# Substitutions in a nanobody against a Streptomyces carrier domain-containing protein

The target is a carrier domain-containing protein from Streptomyces.

Target sequence, possibly a single domain: MSMTYELIVGVLVEKFSVPPNRITPEAVLGDLDLDSLARLEFAETLRESLGAELADDEVVPSTTLAALAVLAEERTA

Starting nanobody, numbered sequentially along the chain: QLQLVESGGGLVQPGGSLRLSCEASGFTFSLHAMYWYRQAPGKQRELVAFIFFDGTAHYADSVKGRFTISRDNAKNTVYLQMNSLRPEDTAIYYCAKLPSLGRSLRMYWGKGTPVTVSS

Structure prediction before any mutation:
């Protein structure tokens, strides 16, 4: 998996205490028990850590973690 | 107070090596991932490598096989061993840590240590 994906996993585990066994590339953000404030904080953490200009409508509960990594890579350039 | 202080940067010829250090204080170092970023002139800051609290390391493709990140929890220090250096590795290198949940949304950054790779 890409370093971008591995960073996303690390943020979820370290900052948001998501159990590592719930994290797969196919998992959707909405199934990780983050409330709406936590999802906003997660999106901003990714913008800061990756330098990615992710739009609010690109980081939504239906987004898979694999798709999020691809989007973040596309928004870093 | 949280502090990250990088050292070990300098001028080196292509093919040379440098070891960067980042000494951390003001948080429980052994519980947190530590990150190395770099910023070349005129470019955005980019993630180079990070090391999870259990010692698992991840690398950008551009540095895989040449750079090694490691940590010494007893010394609250993360290292970046840079081998086979190239002119494109020239940058200011920054140590970083994620913000705690419910705190600032900004990463915590060190002051940076400049690395110049030039003949």
């Amino acid at each position: 998996m890409s370093m971008t994906y591995e960073l996303i996993v690390g943020v979820l585990v370290e900052k948001f205490s998501v159990p590592p066994n719930r994290i797969t590339p196919e998992a959707v953000l909405g199934d990780l028990d983050l409330d709406s404030l936590a999802r906003l904080e997660f999106a901003e953490t990714l913008r800061e850590s990756l330098g990615a200009e992710l739009a609010d409508d690109e980081v939504v509960p239906s987004t898979t973690l694999a798709a999020l990594a691809v989007l973040a890579e596309e928004r870093t350039a | 107070q949280l502090q990250l202080v990088e050292s070990g940067g300098g001028l080196v010829q292509p093919g040379g090596s440098l070891r960067l250090s980042c000494e951390a204080s003001g948080f429980t170092f052994s519980l947190h991932a530590m990150y190395w970023y770099r910023q070349a002139p005129g470019k955005q800051r980019e993630l180079v490598a990070f090391i999870f609290f259990d010692g698992t390391a991840h690398y950008a493709d551009s540095v895989k096989g040449r750079f090694t990140i490691s940590r010494d929890n007893a010394k609250n220090t993360v290292y970046l061993q840079m081998n086979s250096l190239r002119p494109e590795d020239t940058a200011i290198y920054y140590c970083a840590k994620l913000p705690s949940l419910g705190r600032s949304l900004r990463m915590y950054w060190g002051k940076g240590t400049p690395v110049t790779v030039s003949s």

All structures and binding effects here are computed, and experiments would be needed to confirm them.

## Mutant 1

The binder's Phe52, in CDR2, rests against Gly10 in a target helix. Is the effect of phenylalanine 52 to tryptophan on affinity positive, negative, or null?

Result: Null, as predicted affinity stays about the same. The larger ring keeps Gly10 and reaches the target's Val13 and Glu14, but the wider contact brings no clear benefit. The starting design remains the parent sequence.

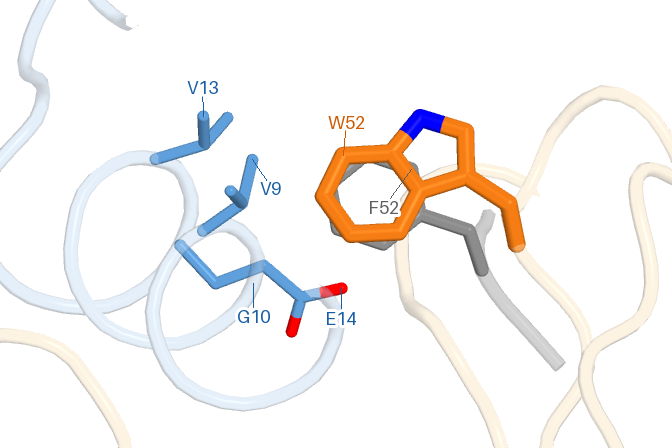
Phenylalanine 52 (gray) to tryptophan (orange), with target Val9, Gly10, Val13 and Glu14 in blue. The close-ups each come from a single predicted structure, whose polar contacts are dashed; only those that persist from model to model count as bonds in the text.

## Mutant 2

Arg103, in CDR3, only grazes the target's Glu41. How would binding shift if the binder took on arginine 103 to aspartate?

Result: It would probably strengthen. Asp103 has no lasting contact with the target in this model, so direct contacts do not explain the gain from reversing the charge. Asp103 joins the parent sequence.

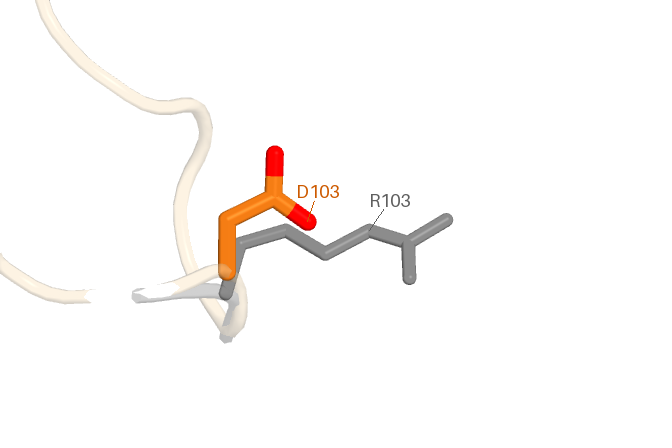
Arginine 103 to aspartate, with no target residue near enough to draw.

## Mutant 3

Leu105, in CDR3, lies against the target's helical Glu41 and Glu44. What verdict describes the binding consequence of leucine 105 to arginine?

Result: Decline, according to the prediction. Although its charge complements the glutamates, Arg105 finds no steady partner. Leucine probably fits against their nonpolar stems better than a long, flexible cation does, and it is kept.

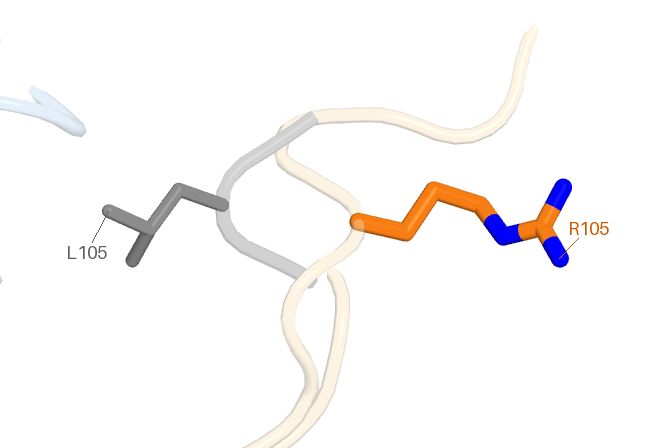
Leucine 105 to arginine, with the old binder overlaid on the new pose and no target residue near enough to draw.

## Mutant 4

Arg106, in CDR3, leans on the target's Glu48 and forms a salt bridge with it. Is the effect of arginine 106 to asparagine positive, negative, or null?

Result: Null for predicted affinity, so the parent sequence stands. Asn106 hardly reaches Glu48, and binder Leu101 leaves target Phe16. New contacts may compensate: binder His32 settles against target Glu14, and binder Leu98 against target Leu7 and Gly10.

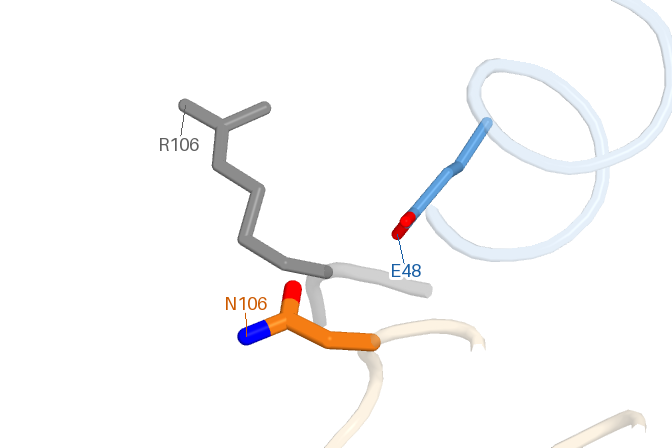
Arginine 106 to asparagine, beside target Glu48.

## Mutant 5

How would binding shift if the same binder residue, paired with the target's Glu48, went from arginine 106 to lysine?

Result: It would probably not shift. Lys106 preserves the salt bridge but not the packing. Since neutral asparagine is also tolerated, the charge pair appears dispensable in this parent sequence, which keeps Arg106.

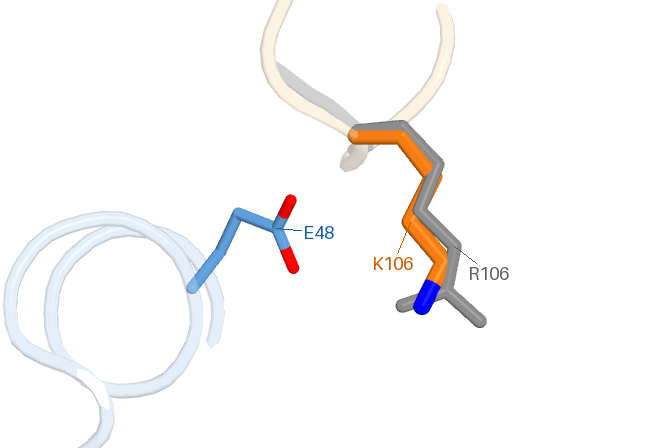
Arginine 106 to lysine, beside target Glu48.

## Mutant 6

His58, in CDR2, sits against Glu6 in a target helix. What does histidine 58 to asparagine mean for binding?

Result: Decline, in the model. Asn58 still meets Glu6, while binder His32 gains packing with target Glu14 and binder Leu101 loses target Phe16. A small amide may cover Glu6 less well than the histidine ring. His58 stays.

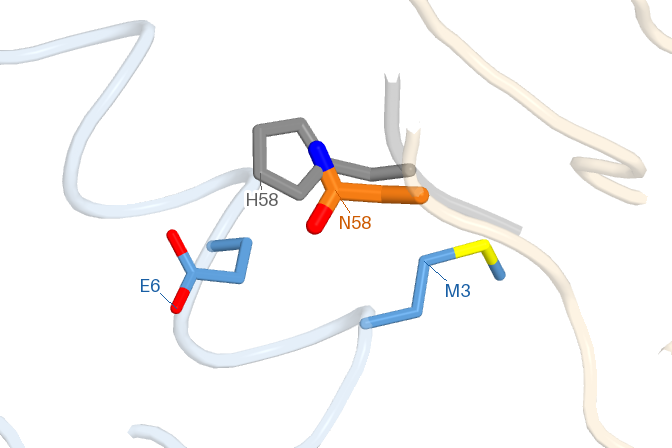
Histidine 58 to asparagine, near target Met3 and Glu6.

## Mutant 7

Histidine 58 to tyrosine puts a larger ring where the binder meets the target's Glu6. Is the effect on affinity positive, negative, or null?

Result: Negative, by prediction, and His58 is retained. Tyr58 keeps the packing and adds a hydrogen bond to Glu6, so the contacts do not account for the loss. Together with asparagine, it suggests that histidine's particular size and polarity suit this spot.

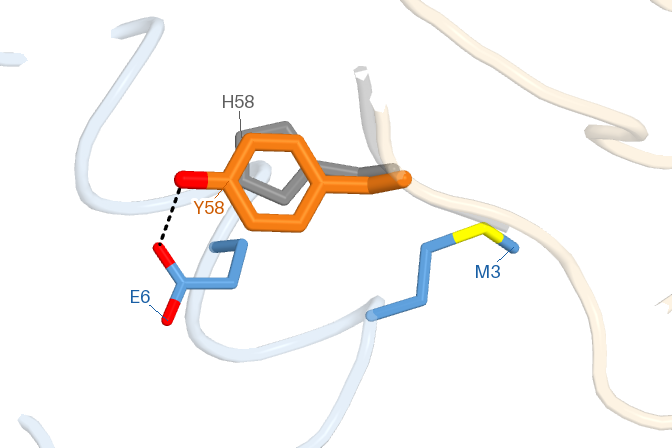
Histidine 58 to tyrosine, near target Met3 and Glu6.

## Mutant 8

In the parent sequence carrying Asp103, the binder's Phe52 touches target Gly10, Val13 and Glu14. How would binding shift with phenylalanine 52 to tryptophan in this setting?

Result: It would probably strengthen, and Trp52 is carried forward. The indole covers Val13 and Gly10, whose lack of a side chain plausibly leaves room for a broad ring. Binder His32 gains packing with target Glu14, and binder Leu98 with target Leu7 and Gly10. Meanwhile, binder Leu101 leaves target Phe16, and binder Arg106 loses its salt bridge to target Glu48. The same substitution is neutral alongside Arg103, so its value seems to depend on CDR3.

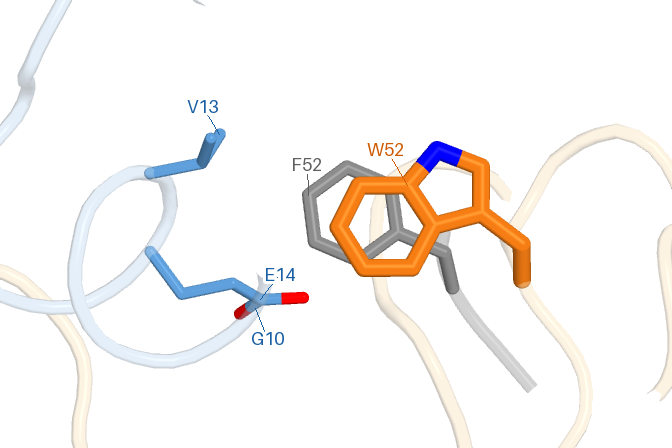
Phenylalanine 52 to tryptophan, with target Gly10, Val13 and Glu14.

## Mutant 9

Met107, in CDR3, nestles against target Glu48 and Ser49, and its backbone hydrogen-bonds to Glu48. Which word sums up the binding consequence of methionine 107 to threonine?

Result: Decline, and a large one is predicted. The mutant cannot be placed reliably on the target, so its contacts are unknown. Short, branched threonine may lack methionine's reach or disturb the backbone bond. Met107 stays.

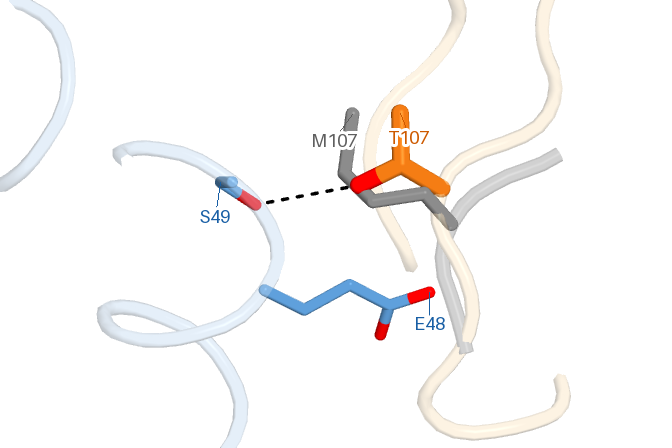
Methionine 107 to threonine, with target Glu48 and Ser49.

## Mutant 10

The backbone of the binder's Asp103 now hydrogen-bonds to target Lys15. Is the effect of aspartate 103 to glutamine positive, negative, or null?

Result: Negative for computed affinity. Gln103 holds no steady contact. Binder Leu98 loses target Leu7 and Gly10, and binder Pro99 loses Lys15, while binder Leu101 moves onto target Lys15 and Phe16. Aspartate, which is kept, may help orient the loop toward the positively charged lysine.

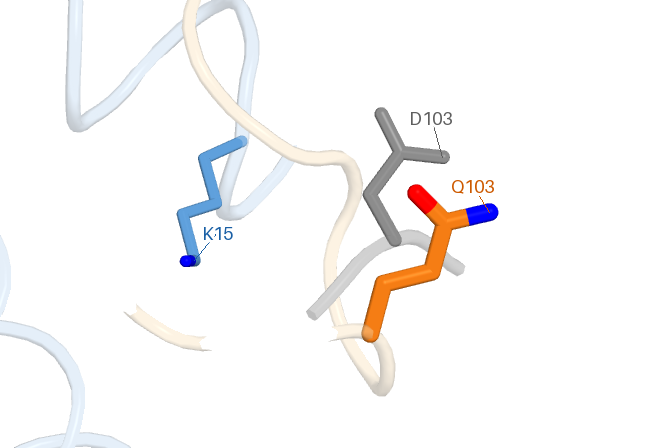
Aspartate 103 to glutamine, near target Lys15.

## Mutant 11

The binder's His58 still rests on target Glu6. How would binding shift with histidine 58 to aspartate?

Result: It would likely weaken. Asp58 touches target Met3 instead of Glu6, as might follow from repulsion between two carboxylates. Binder Phe50 also loses target Leu7, and binder Trp52 loses target Val13. The parent sequence is unchanged.

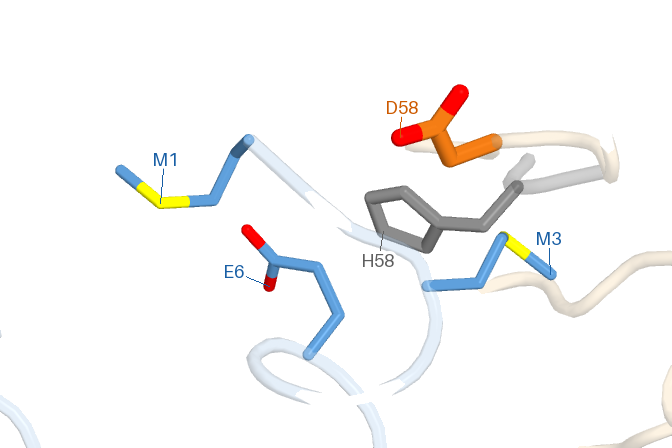
Histidine 58 to aspartate, with target Met1, Met3 and Glu6.

## Mutant 12

Lys97, in CDR3, makes only glancing contact with target Glu14. What verdict describes the binding consequence of lysine 97 to arginine?

Result: Decline is the prediction. Arg97 has no stable target contact, binder His32 loses its packing against Glu14, and binder Leu98 lifts off target Leu7 and Gly10. The charge is conserved, so arginine's bulkier tip may be unsettling its neighbours. Lys97 stays.

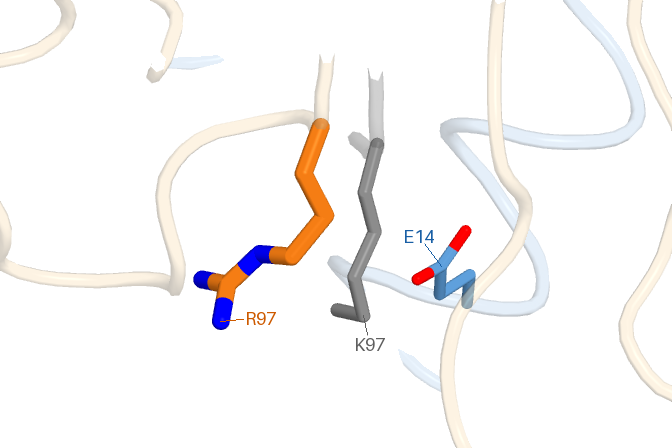
Lysine 97 to arginine, near target Glu14.

## Mutant 13

Leu101, in CDR3, shares a backbone-to-backbone hydrogen bond with target Glu14. Is the effect of leucine 101 to serine on affinity positive, negative, or null?

Result: Positive, with a large predicted gain. Ser101 keeps the backbone bond, while target Glu48 gains a salt bridge from binder Arg106 and a hydrogen bond from binder Trp109. Leucine's greasy side chain has no steady packing partner in the parent sequence, so a small polar residue may let the loop seat more comfortably. Ser101 is carried forward.

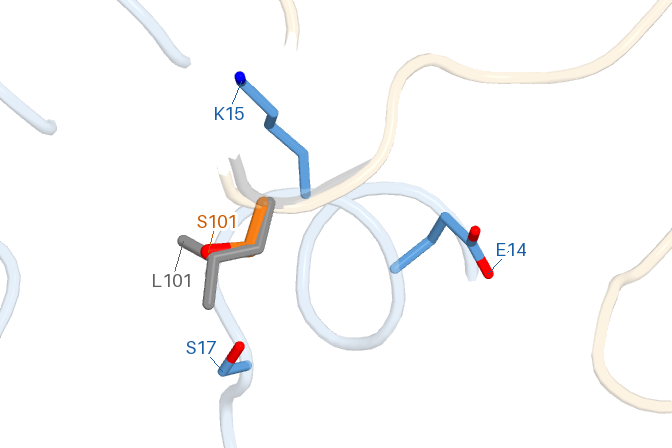
Leucine 101 to serine, with target Glu14, Lys15 and Ser17.

## Mutant 14

Pro99, in CDR3, presses against target Lys15. How would binding shift if the binder took on proline 99 to glycine?

Result: It would likely weaken sharply, so Pro99 stays. Gly99 scarcely meets Lys15. Target Glu14 loses its packing with binder His32 and its salt bridge with binder Lys97, and binder Leu98 leaves target Leu7. New contacts, from binder Ala33 to Glu14 and from binder Arg106 to target Glu41 and Glu44, do not compensate. Proline's rigid ring probably holds a loop shape that flexible glycine cannot.

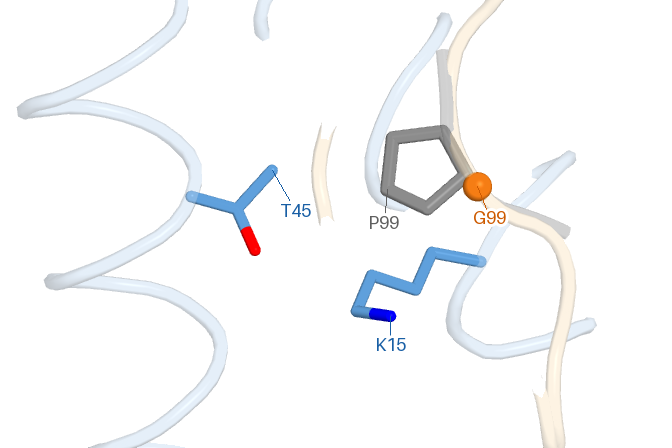
Proline 99 to glycine, with target Lys15 and Thr45.

## Mutant 15

His32, in CDR1, lies against target Glu14 and hydrogen-bonds to it. What does histidine 32 to asparagine mean for binding?

Result: Decline, as modelled. Asn32 only brushes Glu14, which also loses its salt bridge with binder Lys97 and its hydrogen bond with binder Ser100. Histidine seems to support a polar network around this glutamate, and it is retained.

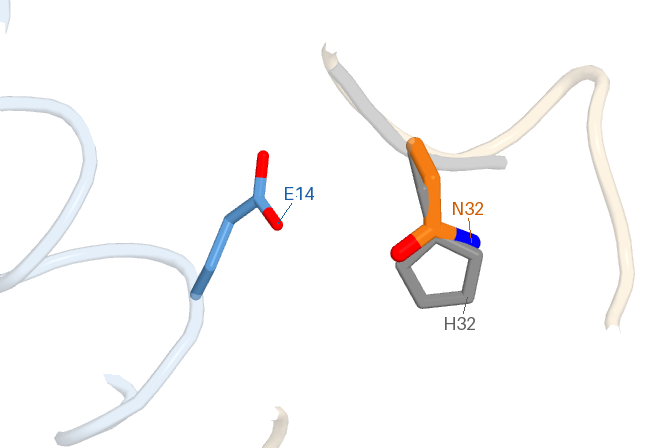
Histidine 32 to asparagine, beside target Glu14.

## Mutant 16

With Ser101 in place, the binder's Asp103 still bonds through its backbone to target Lys15. Is the effect of aspartate 103 to serine positive, negative, or null?

Result: Negative for expected affinity, so Asp103 stays. Ser103 makes no lasting contact, binder Lys97 and Ser100 lose their bonds to target Glu14, and binder Leu105 leaves target Glu44. Binder Ala33 and Pro99 gain contacts with target Glu14 and Thr45, respectively. Serine has the same backbone atoms, which suggests that aspartate's side chain helps position them.

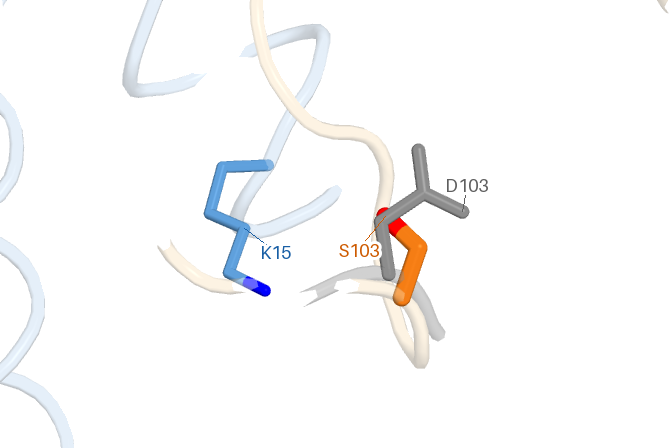
Aspartate 103 to serine, near target Lys15.

## Mutant 17

Aspartate 103 to arginine restores the starting residue where the binder's backbone meets target Lys15. How would binding shift?

Result: It would likely weaken greatly. Arg103 finds no steady partner, binder Ser100 loses its bonds to target Glu14 and Lys15, and binder Lys97 loses its salt bridge, though binder Ala33 gains a backbone bond to Glu14. Repulsion from Lys15 could explain why a positive side chain fares worse than the neutral ones. Asp103 is kept.

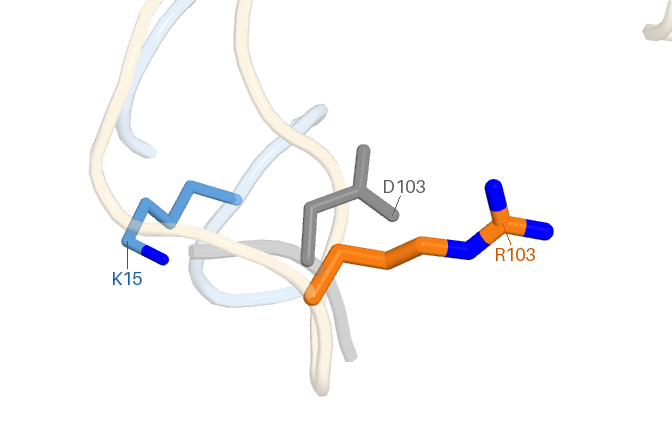
Aspartate 103 to arginine, near target Lys15.

## Mutant 18

Proline 99 to glutamine replaces the binder's ring against target Lys15 with a longer, polar side chain. Which word sums up the binding consequence?

Result: Decline, predicted to be severe. No trustworthy bound arrangement emerges, leaving no contacts to interpret. Glycine and glutamine differ widely in size yet both fare badly, which points to proline's backbone constraint. Pro99 remains.

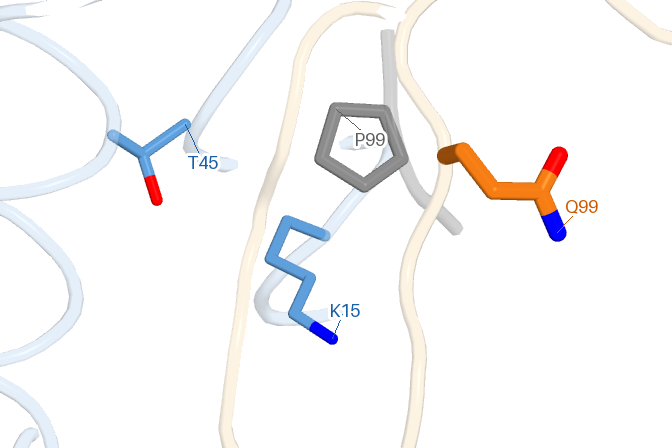
Proline 99 to glutamine, with the mutant overlaid on the parent's pose near target Lys15 and Thr45.

## Mutant 19

The binder's Arg106 now forms salt bridges with target Glu44 and Glu48. Is the effect of arginine 106 to glycine on affinity positive, negative, or null?

Result: Negative, by computation, and Arg106 stays. Gly106 just skims Glu48. Binder Lys97 and Ser100 lose their bonds to target Glu14, while binder Ala33 bonds to it and binder Pro99 reaches target Thr45. Since asparagine is tolerated in an earlier parent sequence, either glycine loosens the loop too much or the salt bridges matter more in this one.

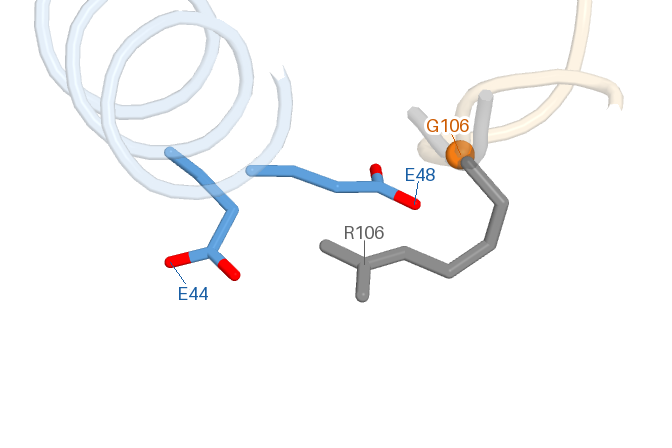
Arginine 106 to glycine, with target Glu44 and Glu48.

## What the target wants from a binder

The best design combines phenylalanine 52 to tryptophan, leucine 101 to serine and arginine 103 to aspartate. It is predicted to bind far better than the start, with a confidently modelled interface.

Final sequence: QLQLVESGGGLVQPGGSLRLSCEASGFTFSLHAMYWYRQAPGKQRELVAFIWFDGTAHYADSVKGRFTISRDNAKNTVYLQMNSLRPEDTAIYYCAKLPSSGDSLRMYWGKGTPVTVSS

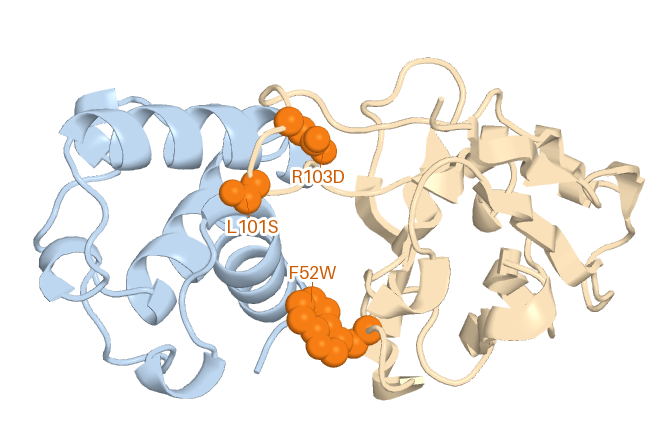
The whole final complex, with the target pale blue, the binder pale orange and the side chains that differ from the start as orange spheres.

Along the target's helical face from Met3 to Val13, the predictions favor aromatic and nonpolar cover, supplied by binder Tyr35, Leu47, Phe50, Trp52 and Leu98. Tryptophan's advantage at 52 appears once Asp103 is present. Beside target Glu6, binder His58 is preferred to asparagine, tyrosine and aspartate.

Around target Glu14 and Lys15, they favor a precisely shaped polar network. Binder His32, Lys97, Ser100 and Ser101 engage Glu14, while the backbones of Ser100, Asp103 and Ser104 bond to Lys15. This region does best with rigid proline at 99, small polar serine at 101 and negatively charged aspartate at 103.

At target Glu41, Glu44, Glu48 and Ser49, the predictions favor nonpolar packing from binder Leu105 and Met107, accompanied by hydrogen bonds from framework Tyr37 and Trp109 and salt bridges from the more tolerant position 106.

The binder substitutions predicted to cost most are glycine or glutamine at 99, arginine at 103 and threonine at 107. Asparagine at 32, arginine at 97 or 105, and glycine at 106 are also best avoided. Although the site is rich in glutamate, the predictions favor loop shape and local fit over simply adding positive charge.